# Changes to a minibinder directed at Caulobacter cellulose synthase

The target was cellulose synthase from Caulobacter, possibly a single domain of it.

Target sequence: MSASEFDPRSKDLGYLRRRRVSGQWAPFLAALADELAAVADKGAVKRFLCATGERMARRHALPKLETLDELEVRLNEILDAMDWGWVQLAVAEDHILITHGACPNVLEDDDKRAWPPLMAELLAGAYGAWLAAQGSPGGVTTCRDPLASPLVFEHRV

Starting minibinder sequence: MDPAVRMLRREYLEARRKNDIMMLIMAAFKIRKYMRTHDVSPEDRRLLETFARKIERLLRRLPVSD

Co-folded model of the target and the binder:
Amino acid sequence: MSASEFDPRSKDLGYLRRRRVSGQWAPFLAALADELAAVADKGAVKRFLCATGERMARRHALPKLETLDELEVRLNEILDAMDWGWVQLAVAEDHILITHGACPNVLEDDDKRAWPPLMAELLAGAYGAWLAAQGSPGGVTTCRDPLASPLVFEHRV
Amino acid sequence: MDPAVRMLRREYLEARRKNDIMMLIMAAFKIRKYMRTHDVSPEDRRLLETFARKIERLLRRLPVSD
């Protein structure tokens, strides 16, 4: 098919993927988000989400890679497979810059922006674990602004 | 050559020898910090900038132009 030919079925599938939140799991995730918001100890919630992200990264572990570009490609393969958006990695002056775009929001109507901070903490844990496996076990990954789009993280060793 | 620059060169060479992502990144951080916080001779600055460019190429697998 030529690059100039429009395929309506492909566009519809793209649209459905971008809106995909499983009806089987959405009620659970919404209830979980509500429960986490009710926890008074915000540090405990942050630690829980970070630990969850670390476990997710270990379930999608990567071997020691040779270049940052290889790491970026492999991370994008992982994220694309779960519809969690995309990532770009760069080396800044004193940290690794992690830019994460198209991060999903599982809540149907999230007027209060309750979901993005939860996702940001989980992703900080995941990126921290992936980079620890590449030789940064003591590094700290933090999100600049959990409400921004894209999300931007700094990994400092 | 300034002794500190000689040390940074040694660290760059070790990171390159091991071809280790994090060692290369740390070498780049130390080079940039040194250039930011010290008055560096023009010759030493060119050397450190060369190391930083080579680190970026090793991390990015940039194409060879010929």
């Amino acid at each position: 098919m030529s690059a100039s030919e429009f395929d309506p079925r492909s566009k519809d599938l793209g649209y459905l993927r971008r809106r995909r939140v499983s009806g089987q799991w959405a009620p659970f995730l919404a209830a979980l988000a509500d429960e986490l918001a009710a926890v008074a100890d915000k540090g405990a919630v942050k630690r829980f989400l970070c630990a969850t992200g670390e476990r997710m990264a270990r379930r999608h572990a990567l071997p020691k890679l040779e270049t940052l570009d290889e790491l970026e490609v492999r991370l994008n393969e992982i994220l694309d497979a779960m519809d969690w958006g995309w990532v770009q990695l760069a080396v800044a002056e004193d940290h690794i810059l992690i830019t994460h775009g198209a991060c999903p929001n599982v809540l149907e109507d999230d007027d209060k922006r309750a979901w993005p901070p939860l996702m940001a903490e989980l992703l900080a844990g995941a990126y921290g674990a992936w980079l620890a496996a590449q030789g940064s076990p003591g590094g700290v990954t933090t999100c600049r602004d959990p409400l921004a789009s894209p999300l931007v993280f700094e990994h400092r060793v | 050559m300034d002794p500190a620059v000689r040390m940074l060169r040694r660290e760059y060479l070790e990171a390159r020898r091991k071809n280790d992502i994090m060692m290369l990144i740390m070498a780049a951080f130390k080079i940039r910090k040194y250039m930011r916080t010290h008055d560096v001779s023009p010759e030493d600055r060119r050397l450190l900038e060369t190391f930083a460019r080579k680190i970026e190429r090793l991390l990015r697998r940039l194409p060879v132009s010929d």

All structures and binding outcomes described here were computed, not measured.

## 1. Ile21→Met

Ile21, in the binder's second helix, lay against target loop residues Leu65, Glu66 and Thr67. Methionine brought a predicted gain, and this mutant became the incumbent. Met21 gave up Leu65 but reached the target's Leu68 and Gln134, suggesting that a longer, unbranched side chain fitted the site better. Elsewhere, binder Asn19 gained a hydrogen bond to Glu66, while binder Leu59 stopped packing against Leu68.

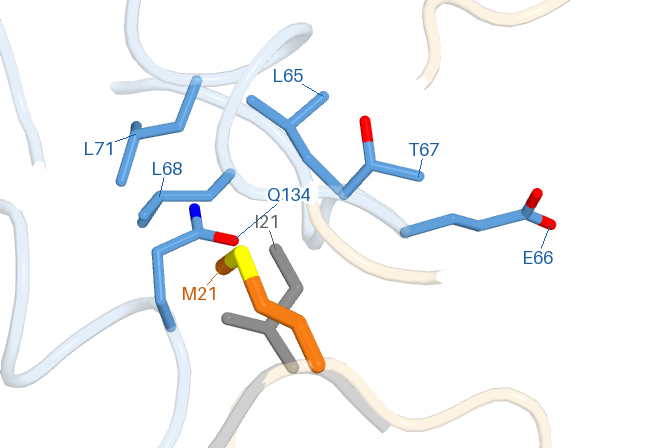
Ile21→Met, with the old side chain in gray, the new in orange, and target residues including Leu65, Leu68 and Gln134 in blue. Dashes in these pictures mark polar contacts in a single prediction; the description keeps to bonds found in a majority of the models.

## 2. Leu59→His

Leu59, in the binder's third helix, formed backbone-to-backbone hydrogen bonds with target Leu68 and Asp69. The modelled interaction became far weaker with histidine. His59 touched target Thr67, but those bonds were gone, as was the bond from binder Arg32 to target Ala92. A polar ring probably suited this partly nonpolar surface poorly.

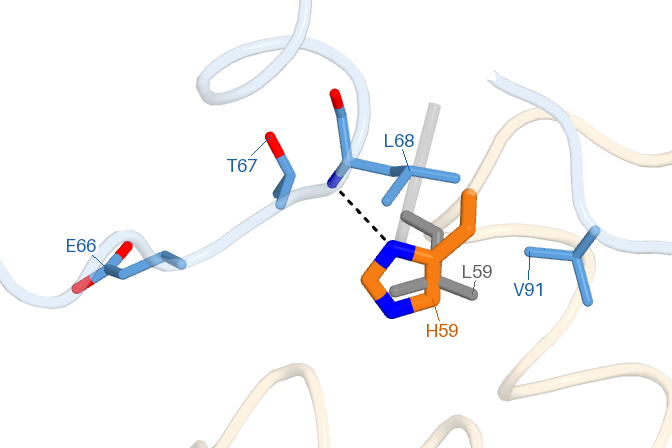
Leu59→His beside target Glu66, Thr67, Leu68 and Val91.

## 3. Phe29→Glu

Phe29, in the second helix, covered target Val91 and the loop residues Glu93, Asp94 and His95. This mutant underperformed badly in silico. Glu29 retained only Asp94, and binder Ile25 lost Val91. The likely causes were a smaller packing surface and a negative charge beside an acidic loop.

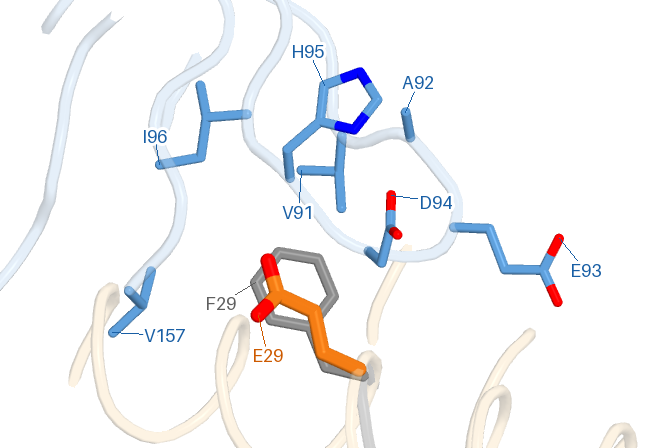
Phe29→Glu with target residues Val91 through Ile96 and Val157.

## 4. Leu59→Trp

Tryptophan replaced the leucine whose backbone bonded to target Leu68 and Asp69. The predicted effect was strongly negative. Trp59 preserved those bonds and even reached target Val91, although binder Arg61 lost its packing against target Thr67. The contacts hardly explained so large a loss; the ring may have been too bulky.

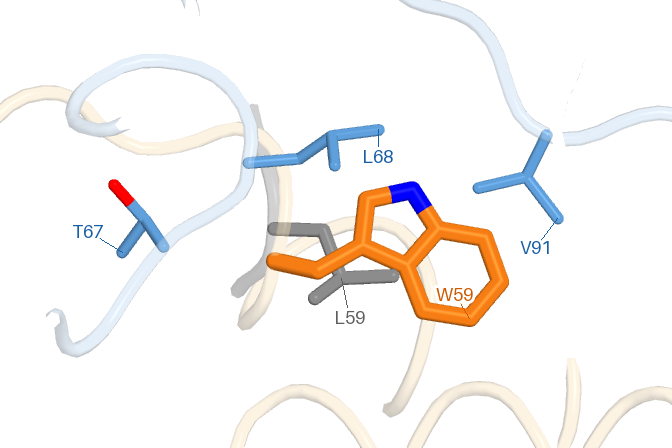
Leu59→Trp near target Thr67, Leu68 and Val91.

## 5. Leu62→His

Leu62, in the binder's C-terminal loop, rested on target Asp69. Predicted binding was essentially unchanged, and the incumbent stayed. His62 had no lasting partner on the target, which implied that the leucine's contact contributed little.

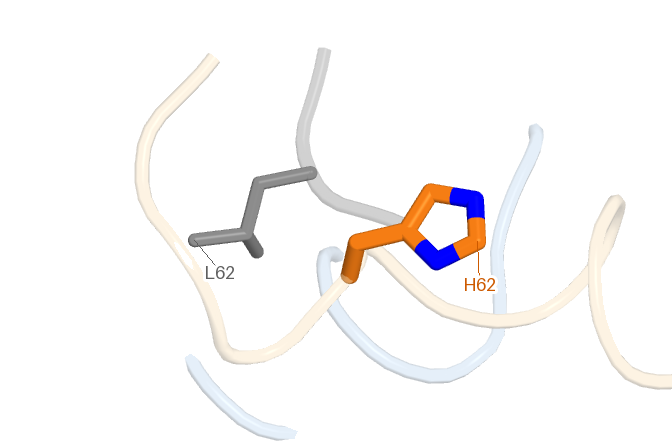
Leu62→His, with the old binder laid onto the new pose and no target residue close enough to draw.

## 6. Met21→Phe + Phe29→Asn

In the incumbent, Met21 contacted target Glu66, Thr67, Leu68 and Gln134, while Phe29 spanned target Val91 and Glu93 to His95. Together the changes produced a large predicted loss. The binder shifted: Phe21 traded Gln134 for Leu65, Asn29 held only Asp94 and His95, and hydrogen bonds to target Glu66, Leu68 and Ala92 disappeared, though some new packing formed. Removal of the Phe29 ring was a plausible cause, given mutant 3, but neither change was tested alone.

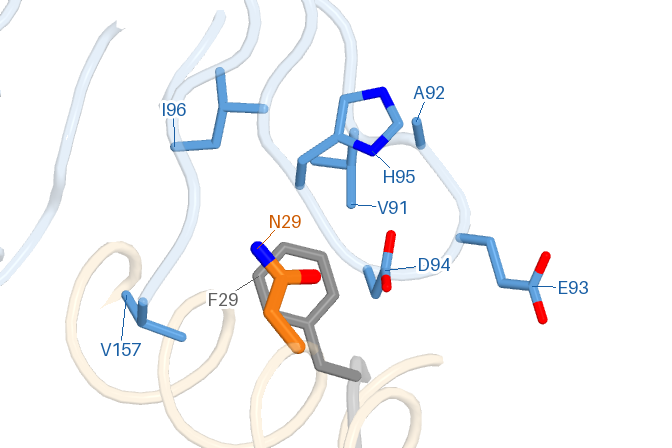
Phe29→Asn, one of the paired changes, with target Val91 through Ile96 and Val157.

## 7. Asn19→Arg + Arg32→His

Binder loop residue Asn19 hydrogen-bonded to target Glu66; Arg32, in the second helix, bonded to the backbone of target Ala92 and lay against Glu93. The double mutant outperformed the incumbent in silico and replaced it. Arg19 and His32 still touched Glu66 and Glu93, respectively, without the hydrogen bonds, and binder Met21 now reached target Leu71. That packing, or a positive charge near Glu66, may have helped, but the two changes could not be judged separately.

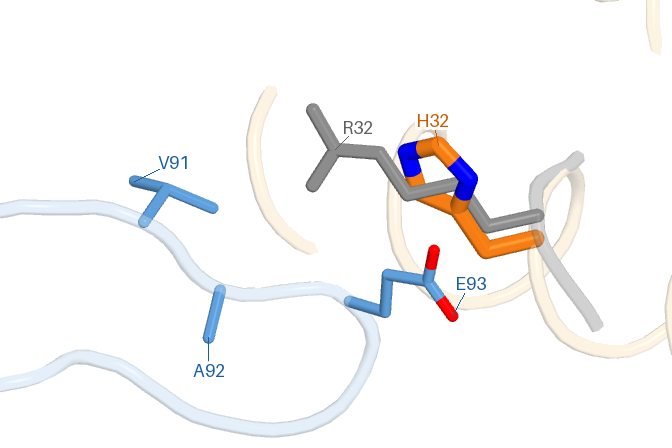
Arg32→His, one of the paired changes, beside target Val91, Ala92 and Glu93.

## 8. Met21→Tyr + Arg61→Leu

Met21 sat among target Glu66, Thr67, Leu68, Leu71 and Gln134, and binder loop residue Arg61 made a backbone hydrogen bond to Thr67. The pair of changes was expected to reduce affinity sharply. No reliable bound arrangement emerged, so new contacts could not be assigned. Tyrosine may have crowded the methionine site, although its effect was not isolated.

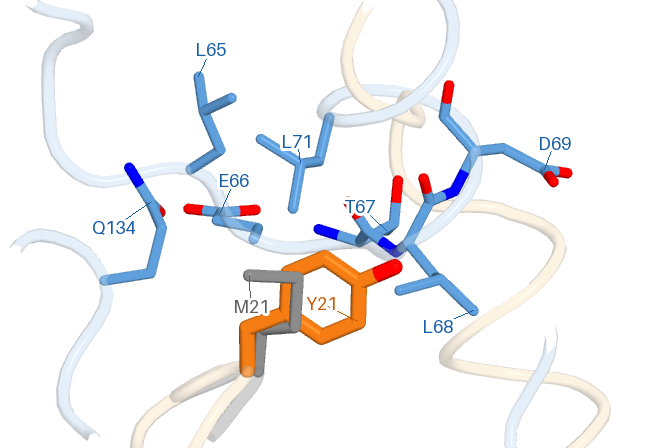
Met21→Tyr, with the mutant laid onto the earlier design's pose, among target residues including Leu68, Leu71 and Gln134.

## 9. Asp2→Ser

Asp2, near the binder's N-terminus, made no persistent contact with the target. The predicted effect was neutral, and the change was not kept. Serine likewise found no partner, as would be expected away from the interface.

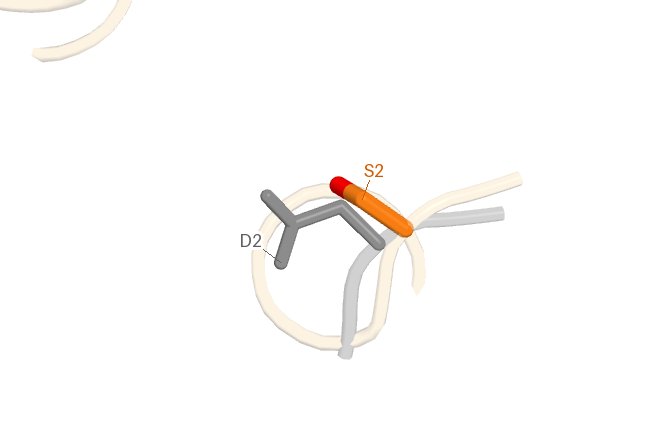
Asp2→Ser, with no target residue near enough to be shown.

## 10. Ala28→Tyr

Ala28, in the second helix, only grazed target Glu93. With tyrosine the modelled interaction grew stronger, and the change was carried forward. Tyr28 lay against target Val91 and Ala92, while binder Leu59 took over from Ile25 in touching Val91. The ring probably filled space that alanine had left empty.

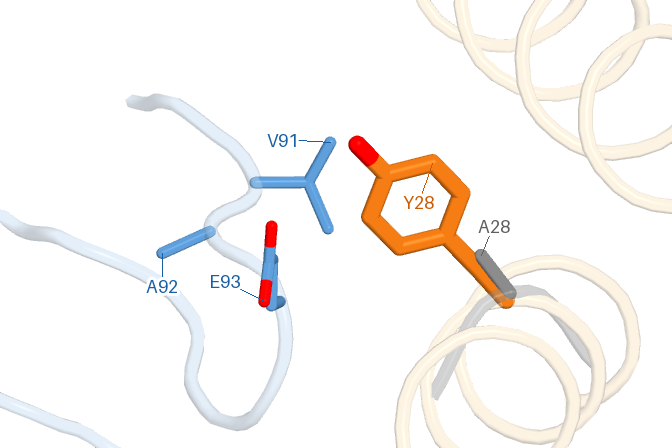
Ala28→Tyr facing target Val91, Ala92 and Glu93.

## 11. Leu59→His

This change recurred with Leu59 now touching target Val91 as well as bonding to the Leu68 and Asp69 backbone. A large predicted loss again followed. His59 hydrogen-bonded to the Leu68 backbone but lost Asp69 and Val91, the latter returning to binder Ile25. A polar bond apparently could not replace the fit of leucine.

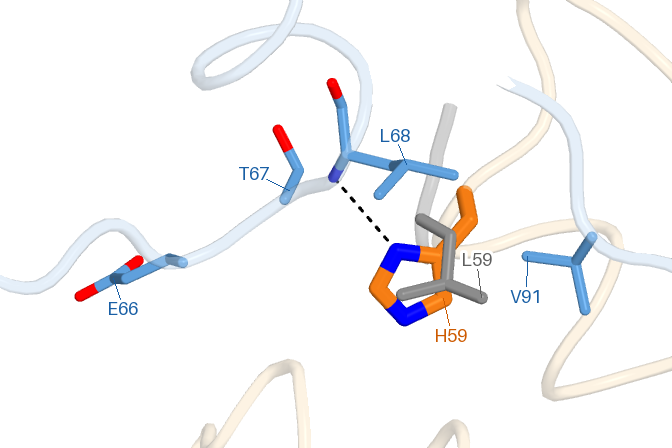
Leu59→His in the later design, with target Glu66, Thr67, Leu68 and Val91.

## 12. Tyr28→Ile

Isoleucine replaced the ring that covered target Val91 and Ala92. The mutant underperformed the incumbent in silico. Ile28 merely brushed Val91, and binder Leu59 lost that residue, although binder His32 gained a hydrogen bond to the backbone of target Glu93. Like alanine, isoleucine seemed to lack the necessary reach.

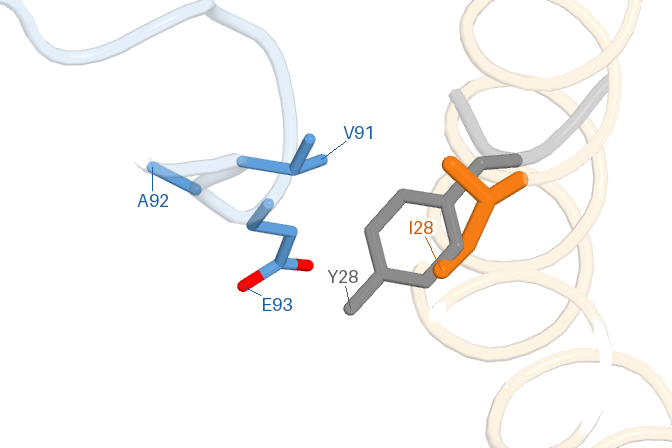
Tyr28→Ile next to target Val91, Ala92 and Glu93.

## 13. Leu62→Ser

Serine took the place of Leu62, which leaned on target Asp69. The mutant performed on a par with the incumbent in silico and was set aside. Ser62 made no stable contact, reinforcing the inference from histidine that this packing was dispensable.

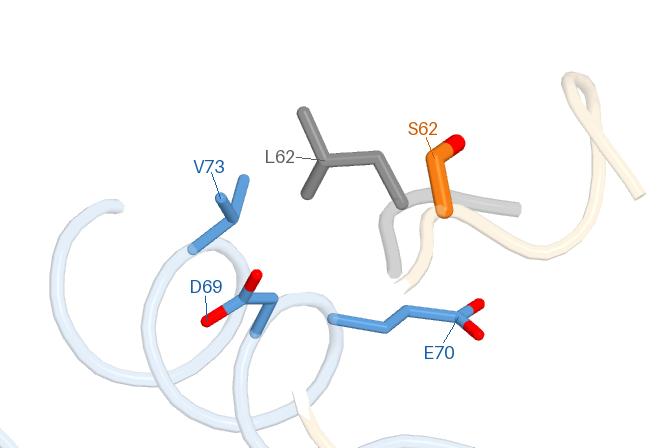
Leu62→Ser with target Asp69, Glu70 and Val73.

## 14. Ser65→Pro

Ser65, in the binder's tail, had no regular partner on the target. Proline gave neither a predicted gain nor a loss, so the incumbent stood. Pro65 was equally unengaged, and stiffening the chain here appeared unimportant.

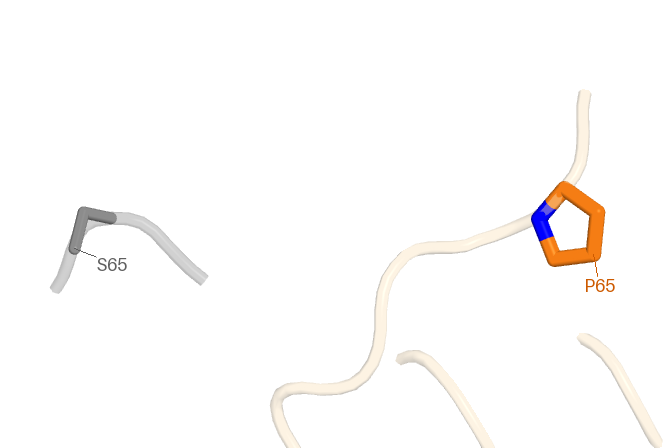
Ser65→Pro, with the old binder laid onto the new pose and no target residue within drawing distance.

## 15. Arg61→Gly

Arg61, just past the third helix, hydrogen-bonded through its backbone to target Thr67. Glycine was expected to enhance affinity, and the mutant became the incumbent. Gly61 scarcely reached Thr67, so the contacts did not account for the gain. Greater backbone freedom may have let the neighbouring helix end settle against the target.

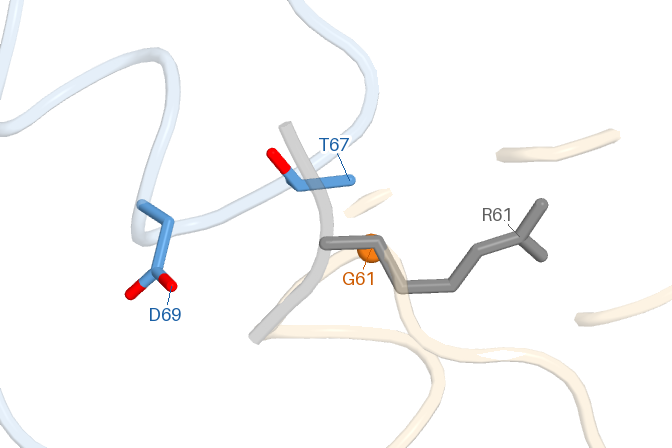
Arg61→Gly near target Thr67 and Asp69.

## 16. Met26→Ile

Met26, in the second helix, touched target loop residues Pro137 and Val157. The modelled interaction held steady, and methionine was retained. Ile26 kept only Val157, suggesting that the Pro137 contact mattered little.

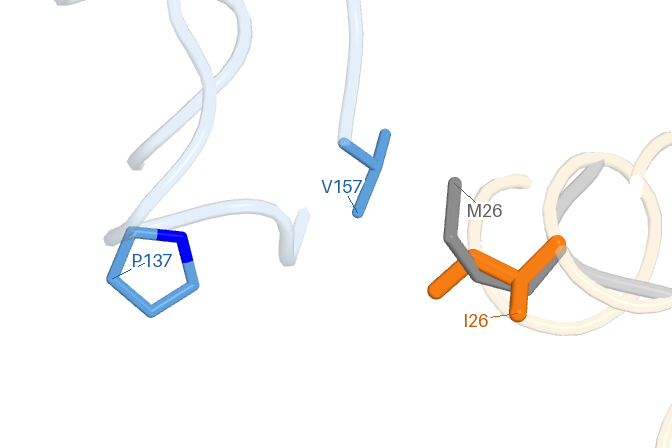
Met26→Ile beside target Pro137 and Val157.

## 17. Met26→Tyr

The same methionine, against target Pro137 and Val157, was changed to tyrosine. The predicted effect was negligible, leaving the incumbent in place. Tyr26 kept Val157 and exchanged Pro137 for packing and a hydrogen bond with target Ser136. The position seemed to accept quite different shapes without rewarding them.

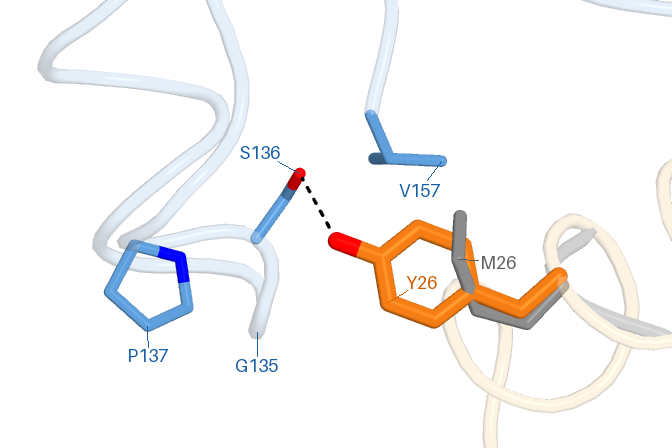
Met26→Tyr with target Gly135, Ser136, Pro137 and Val157.

## 18. Met21→Asn

Asparagine replaced the methionine lodged among target Glu66, Thr67, Leu68, Leu71 and Gln134. The predicted loss was large. Asn21 hydrogen-bonded to the backbone of target Leu65 and Thr67 but no longer reached Leu68, Leu71 or Gln134. Bonds to the loop probably could not compensate for the lost nonpolar packing.

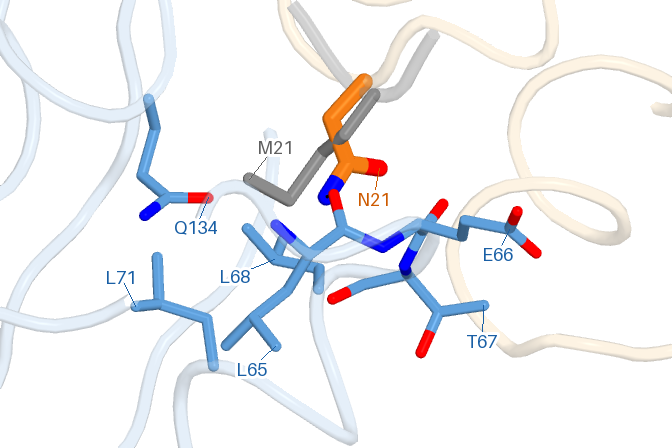
Met21→Asn among target Leu65 through Leu68, Leu71 and Gln134.

## The resulting design and what the target favored

Mutant 15 was the best overall. It carried Asn19→Arg + Ile21→Met + Ala28→Tyr + Arg32→His + Arg61→Gly, far outperformed the start in silico, and had a confidently predicted interface.

Final sequence: MDPAVRMLRREYLEARRKRDMMMLIMAYFKIHKYMRTHDVSPEDRRLLETFARKIERLLRGLPVSD

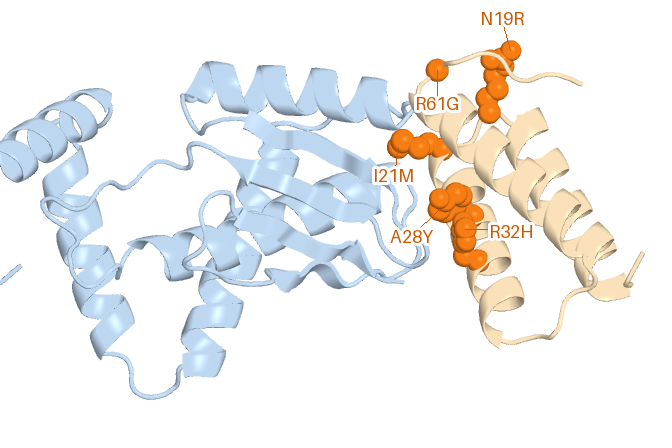
The whole final complex, with the target in pale blue, the binder in pale orange and side chains that differ from the start as orange spheres.

The predictions favored an interface carried by binder positions 21, 28 and 29 in the second helix and 59 in the third. Position 21 did best with a long, flexible, nonpolar methionine reaching target Leu68, Leu71 and Gln134. Aromatic rings were preferred at 28 and 29, along target Val91 to His95. At 59 the preference was for leucine, touching target Val91 with its backbone bonded to Leu68 and Asp69. Glycine was favored over arginine at 61, and Arg19 and His32 were favored as a pair.

The final model also held salt bridges from binder Asp20 and Arg36 to target Lys64 and Glu93, respectively, and packing by binder Met22, Ile25 and Arg60, none of which was varied. Binder positions 2, 26, 62 and 65 were indifferent to the changes tried. The predictions argued against a short polar residue at 21, a smaller aliphatic one at 28, an acid at 29, and histidine or tryptophan at 59. More generally, they disfavored trading well-fitted nonpolar packing for new hydrogen bonds.